Designing a nanobody against a polymorphic toxin type 50 domain

The chemical problem at this site was to cover a mixed surface of loops, strands and helix, where aromatic and aliphatic side chains lay beside polar groups and exposed backbone. Burying nonpolar surface is generally favorable, but polar groups that lose their water need new partners. The target was the polymorphic toxin type 50 domain-containing protein of Weizmannia acidilactici. All structures and outcomes described here were computed, not measured.

Target sequence: MRNKIKNGVITTNINPEKQARHIYGNPSYEAYKNKLEKKGIHGLSYIIISQEEAQKLVKKYAGTGRIWLNGLKFANKETILNNEQKIGYYVDIEGNHILTSVFDIRYSKTGVHIFPTKGDG

Starting nanobody: QVKLQESGGGLVQPGESLTLSCAVSVRIESLLALGWYRQAPGKQREMVASILSGGYTNYLDSVKGRFTVSRDNTKNTVKLQMNSLKPEDTAIYYCNAAQIVGSRLYNYWGQGTQVTVSS

Structure prediction before any mutation:
């Protein structure tokens, strides 16, 4: 799996449409937040850094973090725990906004996106 | 409390430009986000452009490429450069700031400035 990321078999280019769901104040962020709230899911984390900086972080860290599996298959998620740059806010279920440098990379065929996370799952 | 004061609105012809400015009463480096919303008569208020503390910018699709949001930390202002104005851009434009205090998010609004693009 790490080799497929490093070799470019799995793209590391950010998908702007998917990333927009995790950008504070973006219309896609607001729509997604409202959708989750209708399902009783509260707390939508967001980045505050530029698209260029987010892409730079993905290129730097992709394949280096904790890879998540579902059984033996890649679960399309990687957690980056050792980034030092603050990138955005993890929003917990109580509505607290917590500034953090820890993020997930979510992989898909059409590109990746990132979002702040607690780092434990 | 964050106080916001807009300026730069007015009446213009289609295709002309305007620059909106917003003076902010706190250091803008301390804010999560600064931006511009607009509301036309009979319509819901909508985000036009915003800039996040980390530099990310958001734009409404219909203004992308025509409008530019920027901030000046020295003057403590946020600006909206509006080029190629259309009658559809006619609205009251509001400056907005988002601030996180004690892990809670607060929003502040200016009084608004009218932009009218003649048809």

Residues are numbered sequentially along each chain, not by an antibody scheme. Each round changed the parent sequence, meaning the best binder up to that point. Initially, the binder's CDR1 residue L32 lay against target Y24, Y46 and Y89, its CDR2 met target I23–N26 and I48–Q51, and its CDR3 reached target Y24, Y89 and E94–H97.

Round 1. The substitution set G54→M + L105→W was predicted to match the parent sequence, which was kept. In CDR3, W105 still rested on target H97 but hydrogen-bonded to target Y24 where leucine had packed against it. In CDR2, M54 only grazed target I48, losing glycine's backbone hydrogen bond. Gains and losses may have cancelled.

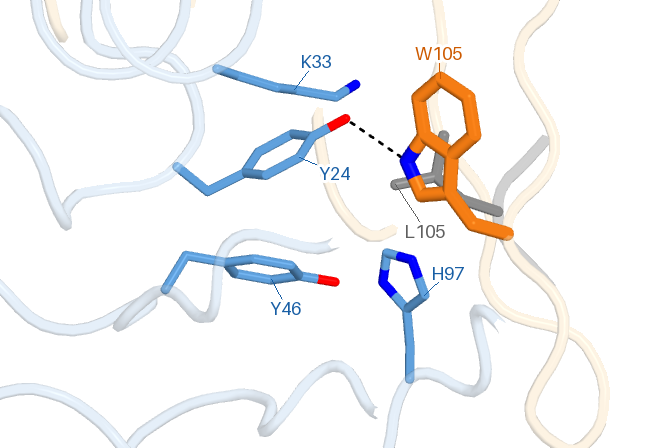
L105→W near target Y24 and H97, with the old side chain gray, the new one orange and target residues blue. Dashes in these pictures mark polar contacts in a single prediction; the text counts only contacts that most of the models share.

Round 2. The binder bearing L32→K + L105→G was predicted to engage the target far less tightly than the parent sequence. No reliable pose emerged. Both leucines had touched target Y24, so putting a charge among the tyrosines and deleting a side chain plausibly undid a shared hydrophobic patch.

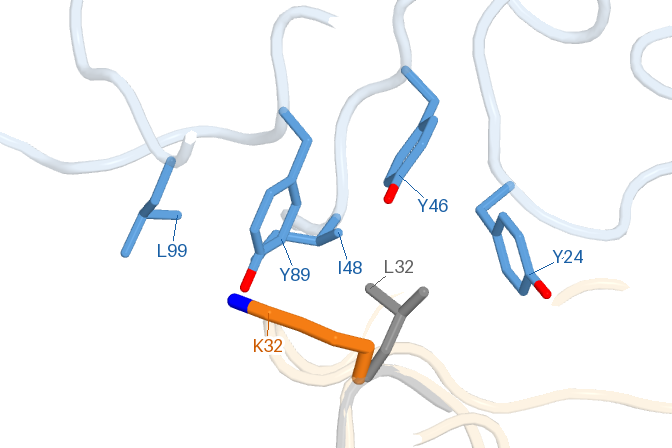
L32→K near target Y24, Y46 and Y89, with the variant laid onto the earlier design's pose.

Round 3. With S53→R + L105→E, predicted binding held steady, and the parent sequence stayed. In CDR2, serine had hardly reached target I48, whereas R53 packed on it and hydrogen-bonded to target Y89. E105 kept leucine's contacts with target Y24 and H97 and added a hydrogen bond to Y24, suggesting that a sufficiently long polar side chain could serve here.

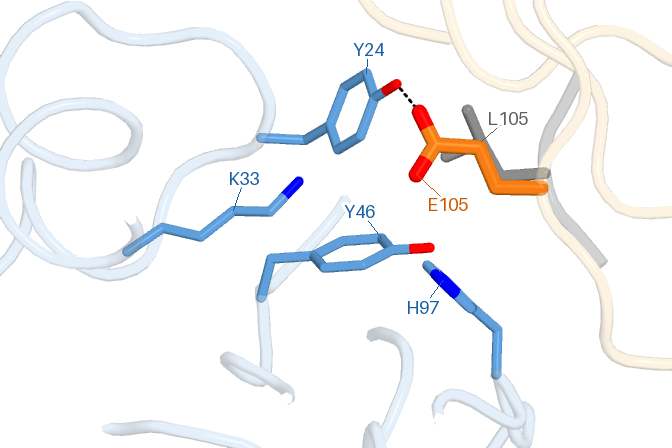
L105→E near target Y24 and H97.

Round 4. The CDR3 substitution set I100→T + S103→N was predicted to underperform the parent sequence. T100 gained a hydrogen bond to target Y89 but lost isoleucine's contact with target H97, while N103 reproduced serine's contacts with target N96 and H97. The lost nonpolar packing seemed the likelier cost.

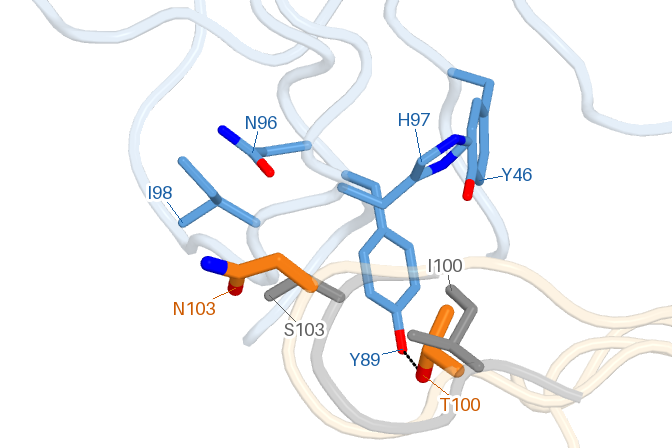
I100→T + S103→N near target Y89, N96 and H97.

Round 5. The binder bearing N58→Y + N107→K was predicted to engage the target more tightly and became the parent sequence. In CDR2, Y58 gave up asparagine's hydrogen bonds to target Y24 and N26 and lay against target P27, a ring well suited to aromatic packing. Binder Y56 took over hydrogen bonding to target N26. CDR3 position 107 only brushed target Y24 before and after, so the contacts pointed to Y58 without isolating it.

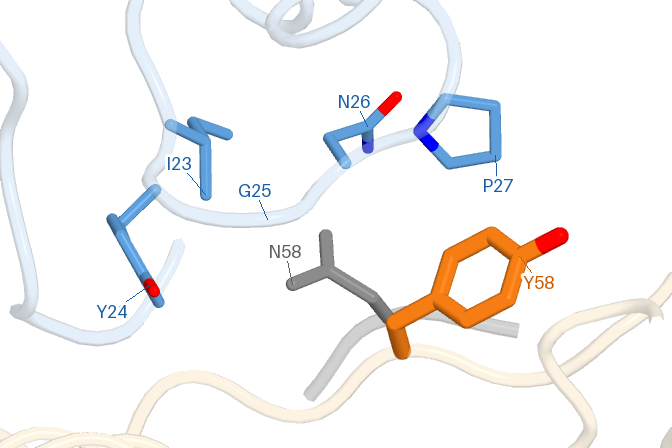
N58→Y near target Y24, N26 and P27.

Round 6. With L32→G + R104→T, predicted binding weakened sharply, and no dependable pose was found. Glycine could not replace leucine among the target's tyrosines, and threonine was probably too short for arginine's hydrogen bonds from CDR3 to the backbone of target E94 and G95. Either loss could have been responsible.

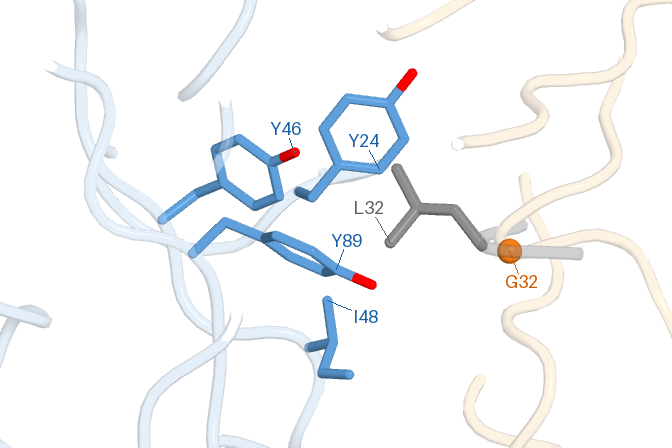
L32→G near target Y24, Y46 and Y89.

Round 7. The substitution set L52→M + G54→M was predicted to outperform the parent sequence and replaced it. In CDR2, M52 added target G25 to leucine's contacts with target Y24 and I48. M54 packed against target I48 and I49, although the loop's backbone hydrogen bonds to I48 disappeared. Binder S50 gained a hydrogen bond to the target G25 backbone. Since M54 had made little contact in round 1, its fit apparently depended on its neighbors.

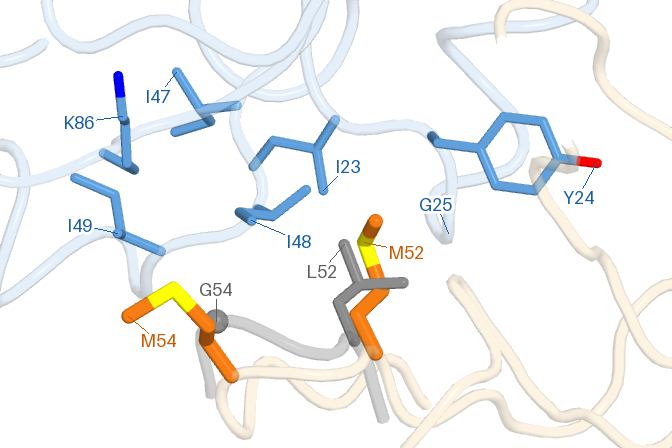
L52→M + G54→M near target Y24, G25, I48 and I49.

Round 8. The binder bearing S50→A + Y56→F was predicted to engage the target far less tightly than the parent sequence. Each change removed a CDR2 hydroxyl. A50 lost serine's hold on target G25, and F56, lacking the hydrogen bond to target N26, shifted from target I23 and G25 to I48–S50. Those polar links had probably helped position the loop.

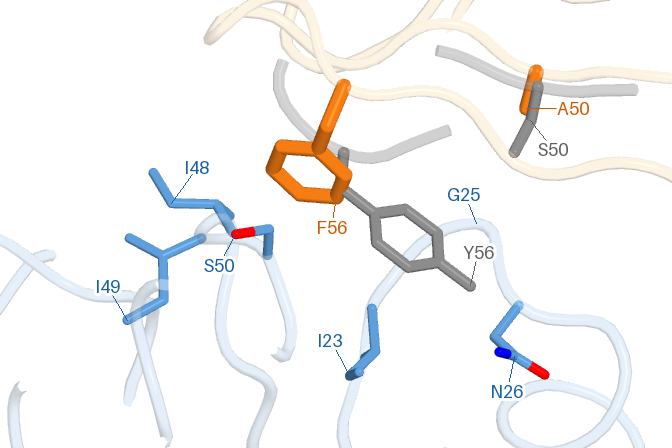
S50→A + Y56→F near target G25, N26 and I48–S50.

Round 9. With L32→N + Y58→N, predicted binding weakened greatly. N32 scarcely reached target Y89 and left the other two tyrosines. N58 recovered a hydrogen bond to target N26 but abandoned target P27. One polar link apparently could not repay the packing lost at two sites.

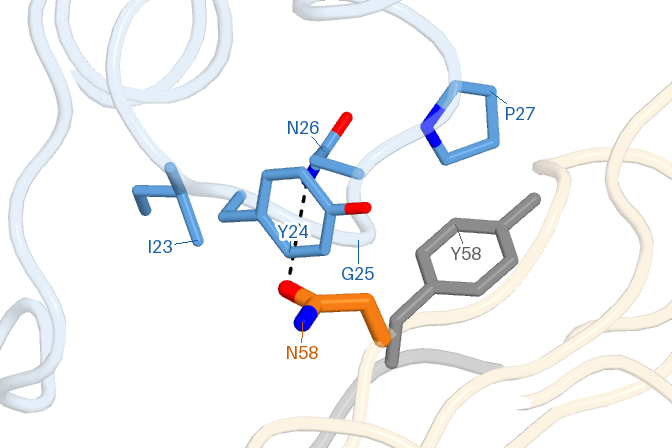
Y58→N near target G25, N26 and P27.

Round 10. The substitution set S103→E + L105→F was predicted to underperform the parent sequence. E103 added contact with target I98 but lost a hydrogen bond that serine now made to target N96. F105 kept leucine's partners, while binder L32 and M52 shed contacts. Bulk at 105 alone was an unconvincing explanation, since tryptophan had been accommodated in round 1.

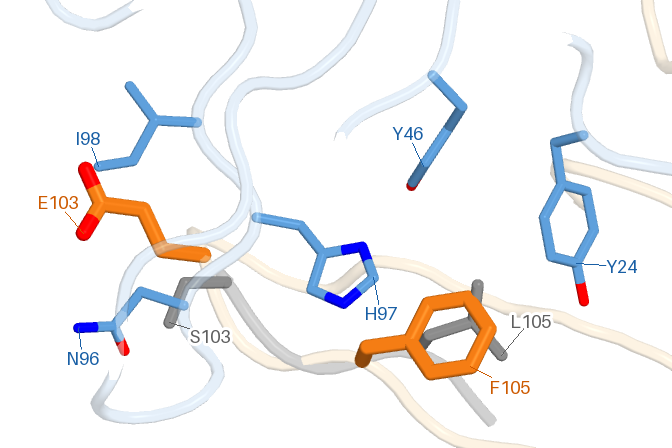
S103→E + L105→F near target Y24, N96, H97 and I98.

Round 11. The binder bearing A33→G + M54→L was predicted to engage the target more tightly and was carried forward. In CDR1, G33 lost alanine's contact with target Y24. L54 extended methionine's packing on target I48 and I49 to target K86 and I87, while binder L32 reached target I48 and binder G55 regained its backbone hydrogen bond there. The branched leucine may have fitted this nonpolar patch better, or glycine may have let the binder settle differently.

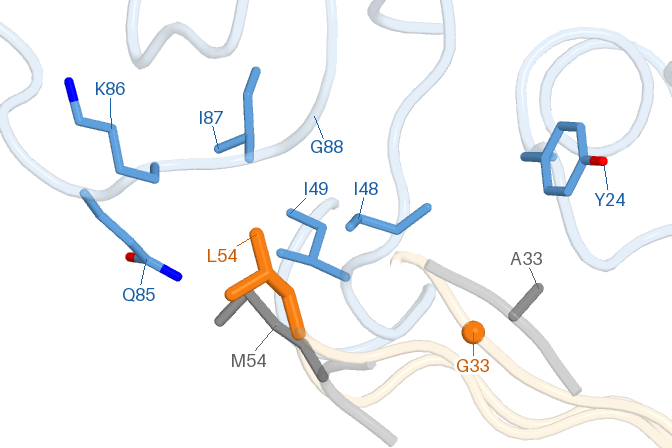
A33→G + M54→L near target Y24, I48, I49, K86 and I87.

Round 12. With S103→D + L105→S, predicted binding weakened severely. D103 preserved serine's contacts, but S105 touched only target H97, releasing target Y24. Together with the glycine and glutamate variants, this suggested that reach mattered at 105, although the new charge at 103 may also have hurt.

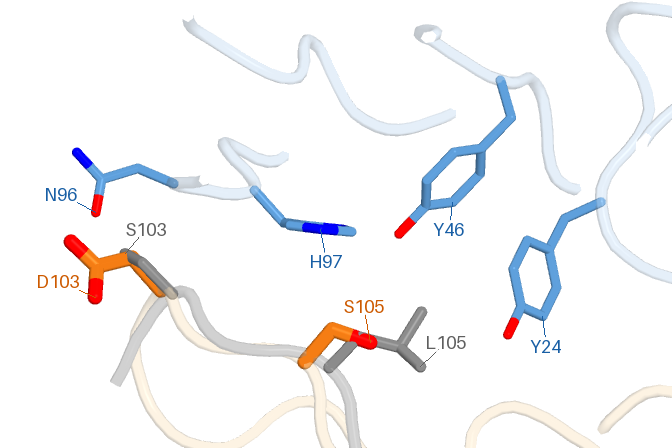
S103→D + L105→S near target Y24, N96 and H97.

Round 13. The substitution set Y56→H + R104→S was predicted to underperform the parent sequence. H56 hydrogen-bonded to target E53 but retained only target I49 and S50 from tyrosine's broad footprint. S104 lost arginine's bonds to the target E94 and G95 backbone. Both replacements were probably too short to maintain the original links.

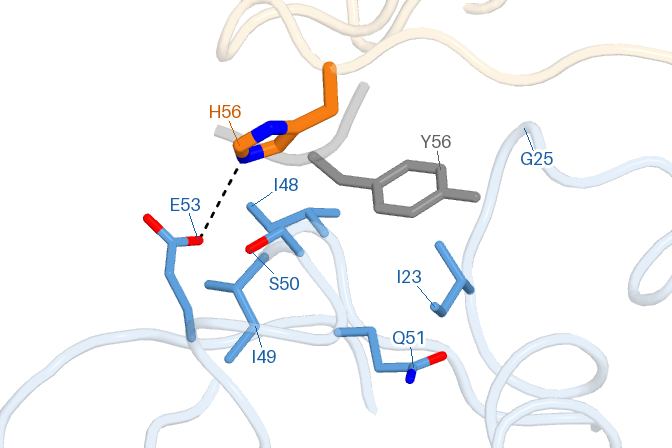
Y56→H near target I48–S50 and E53.

Round 14. The binder bearing G55→L + Y58→S was predicted to engage the target much less tightly than the parent sequence. L55 packed on target I49 and S50 but lost the backbone hydrogen bond to target I48, perhaps because this CDR2 turn needed glycine's flexibility. S58 only skimmed target P27, where the tyrosine ring had rested.

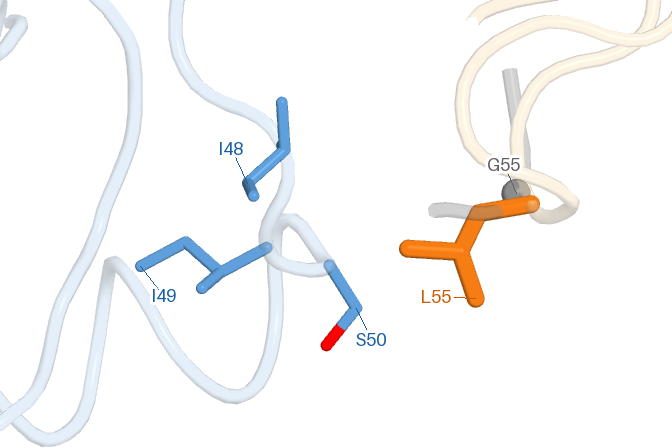
G55→L near target I48–S50, with the old binder laid onto the new pose.

Round 15. With L32→Q + S103→T, predicted binding fell steeply. Q32 kept target Y24 but lost Y46, I48 and Y89. T103 retained serine's contacts and added a hydrogen bond to target N96, making the polar amide in a nonpolar pocket the likelier cause.

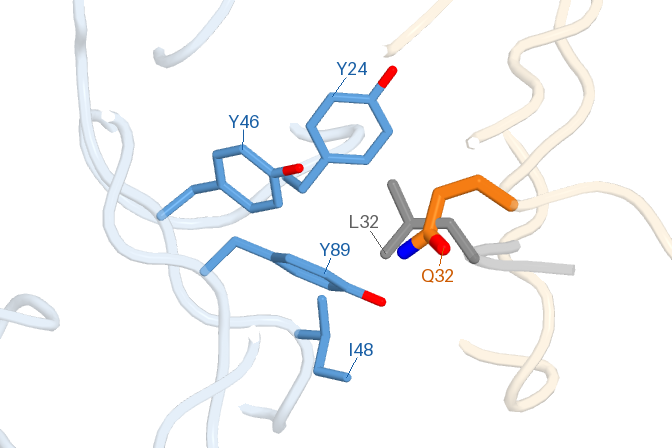
L32→Q near target Y24, Y46, I48 and Y89.

Round 16. The substitution set L32→M + Y58→F was predicted to fall far below the parent sequence. M32 kept the three target tyrosines but lost target I48. F58 moved from target P27 to I23, I49 and S50, and binder S50 lost its hydrogen bond to target G25. These conservative changes apparently rearranged CDR2, but the contacts did not reveal which was responsible.

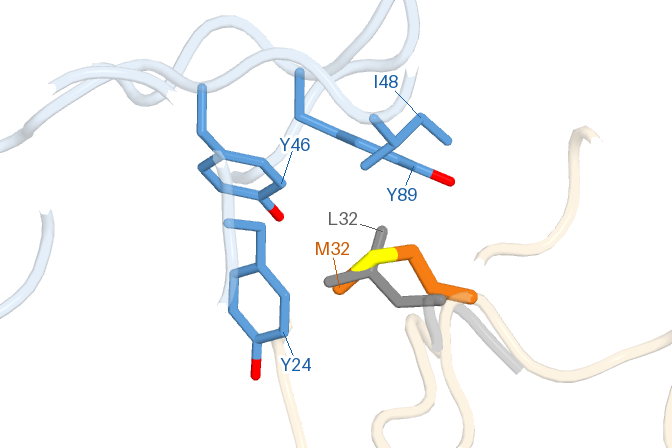
L32→M near target Y24, Y46, I48 and Y89.

The best design was therefore that of round 11, carrying A33→G + L52→M + G54→L + N58→Y + N107→K relative to the start. It was predicted to bind far better than the starting nanobody, with a confidently modelled interface that included a salt bridge from binder K107 to target E30.

Final nanobody: QVKLQESGGGLVQPGESLTLSCAVSVRIESLLGLGWYRQAPGKQREMVASIMSLGYTYYLDSVKGRFTVSRDNTKNTVKLQMNSLKPEDTAIYYCNAAQIVGSRLYKYWGQGTQVTVSS

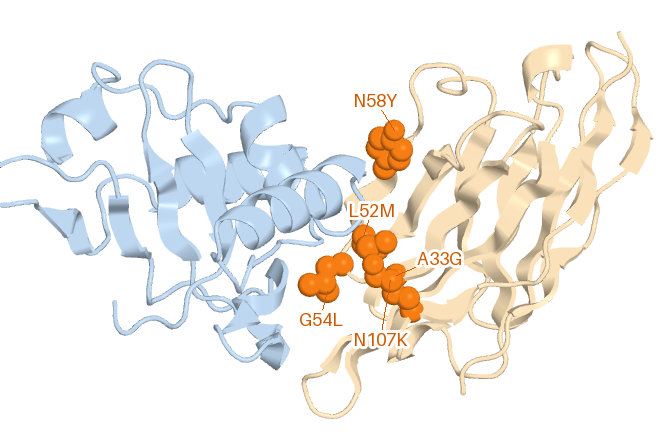
The final complex, with the target pale blue, the binder pale orange and side chains differing from the start as orange spheres.

The predictions favored nonpolar packing held in place by a few hydrogen bonds, though paired changes left each individual preference an inference. Binder position 32 called for leucine against target Y24, Y46, I48 and Y89, as every variant replacing it fared far worse. In CDR2, the favored arrangement was M52 and L54 around target I48, G55 for backbone pairing, the hydroxyls of S50 and Y56 toward target G25 and N26, and Y58 on target P27. In CDR3, it was nonpolar I100 against target Y89 and H97, small S103 beside target N96, long R104 reaching the target backbone, and a side chain at 105 long enough to span target Y24 and H97. The predictions argued against polar residues at 32, shortened side chains at 58, 104 or 105, and the removal of CDR2 hydroxyls.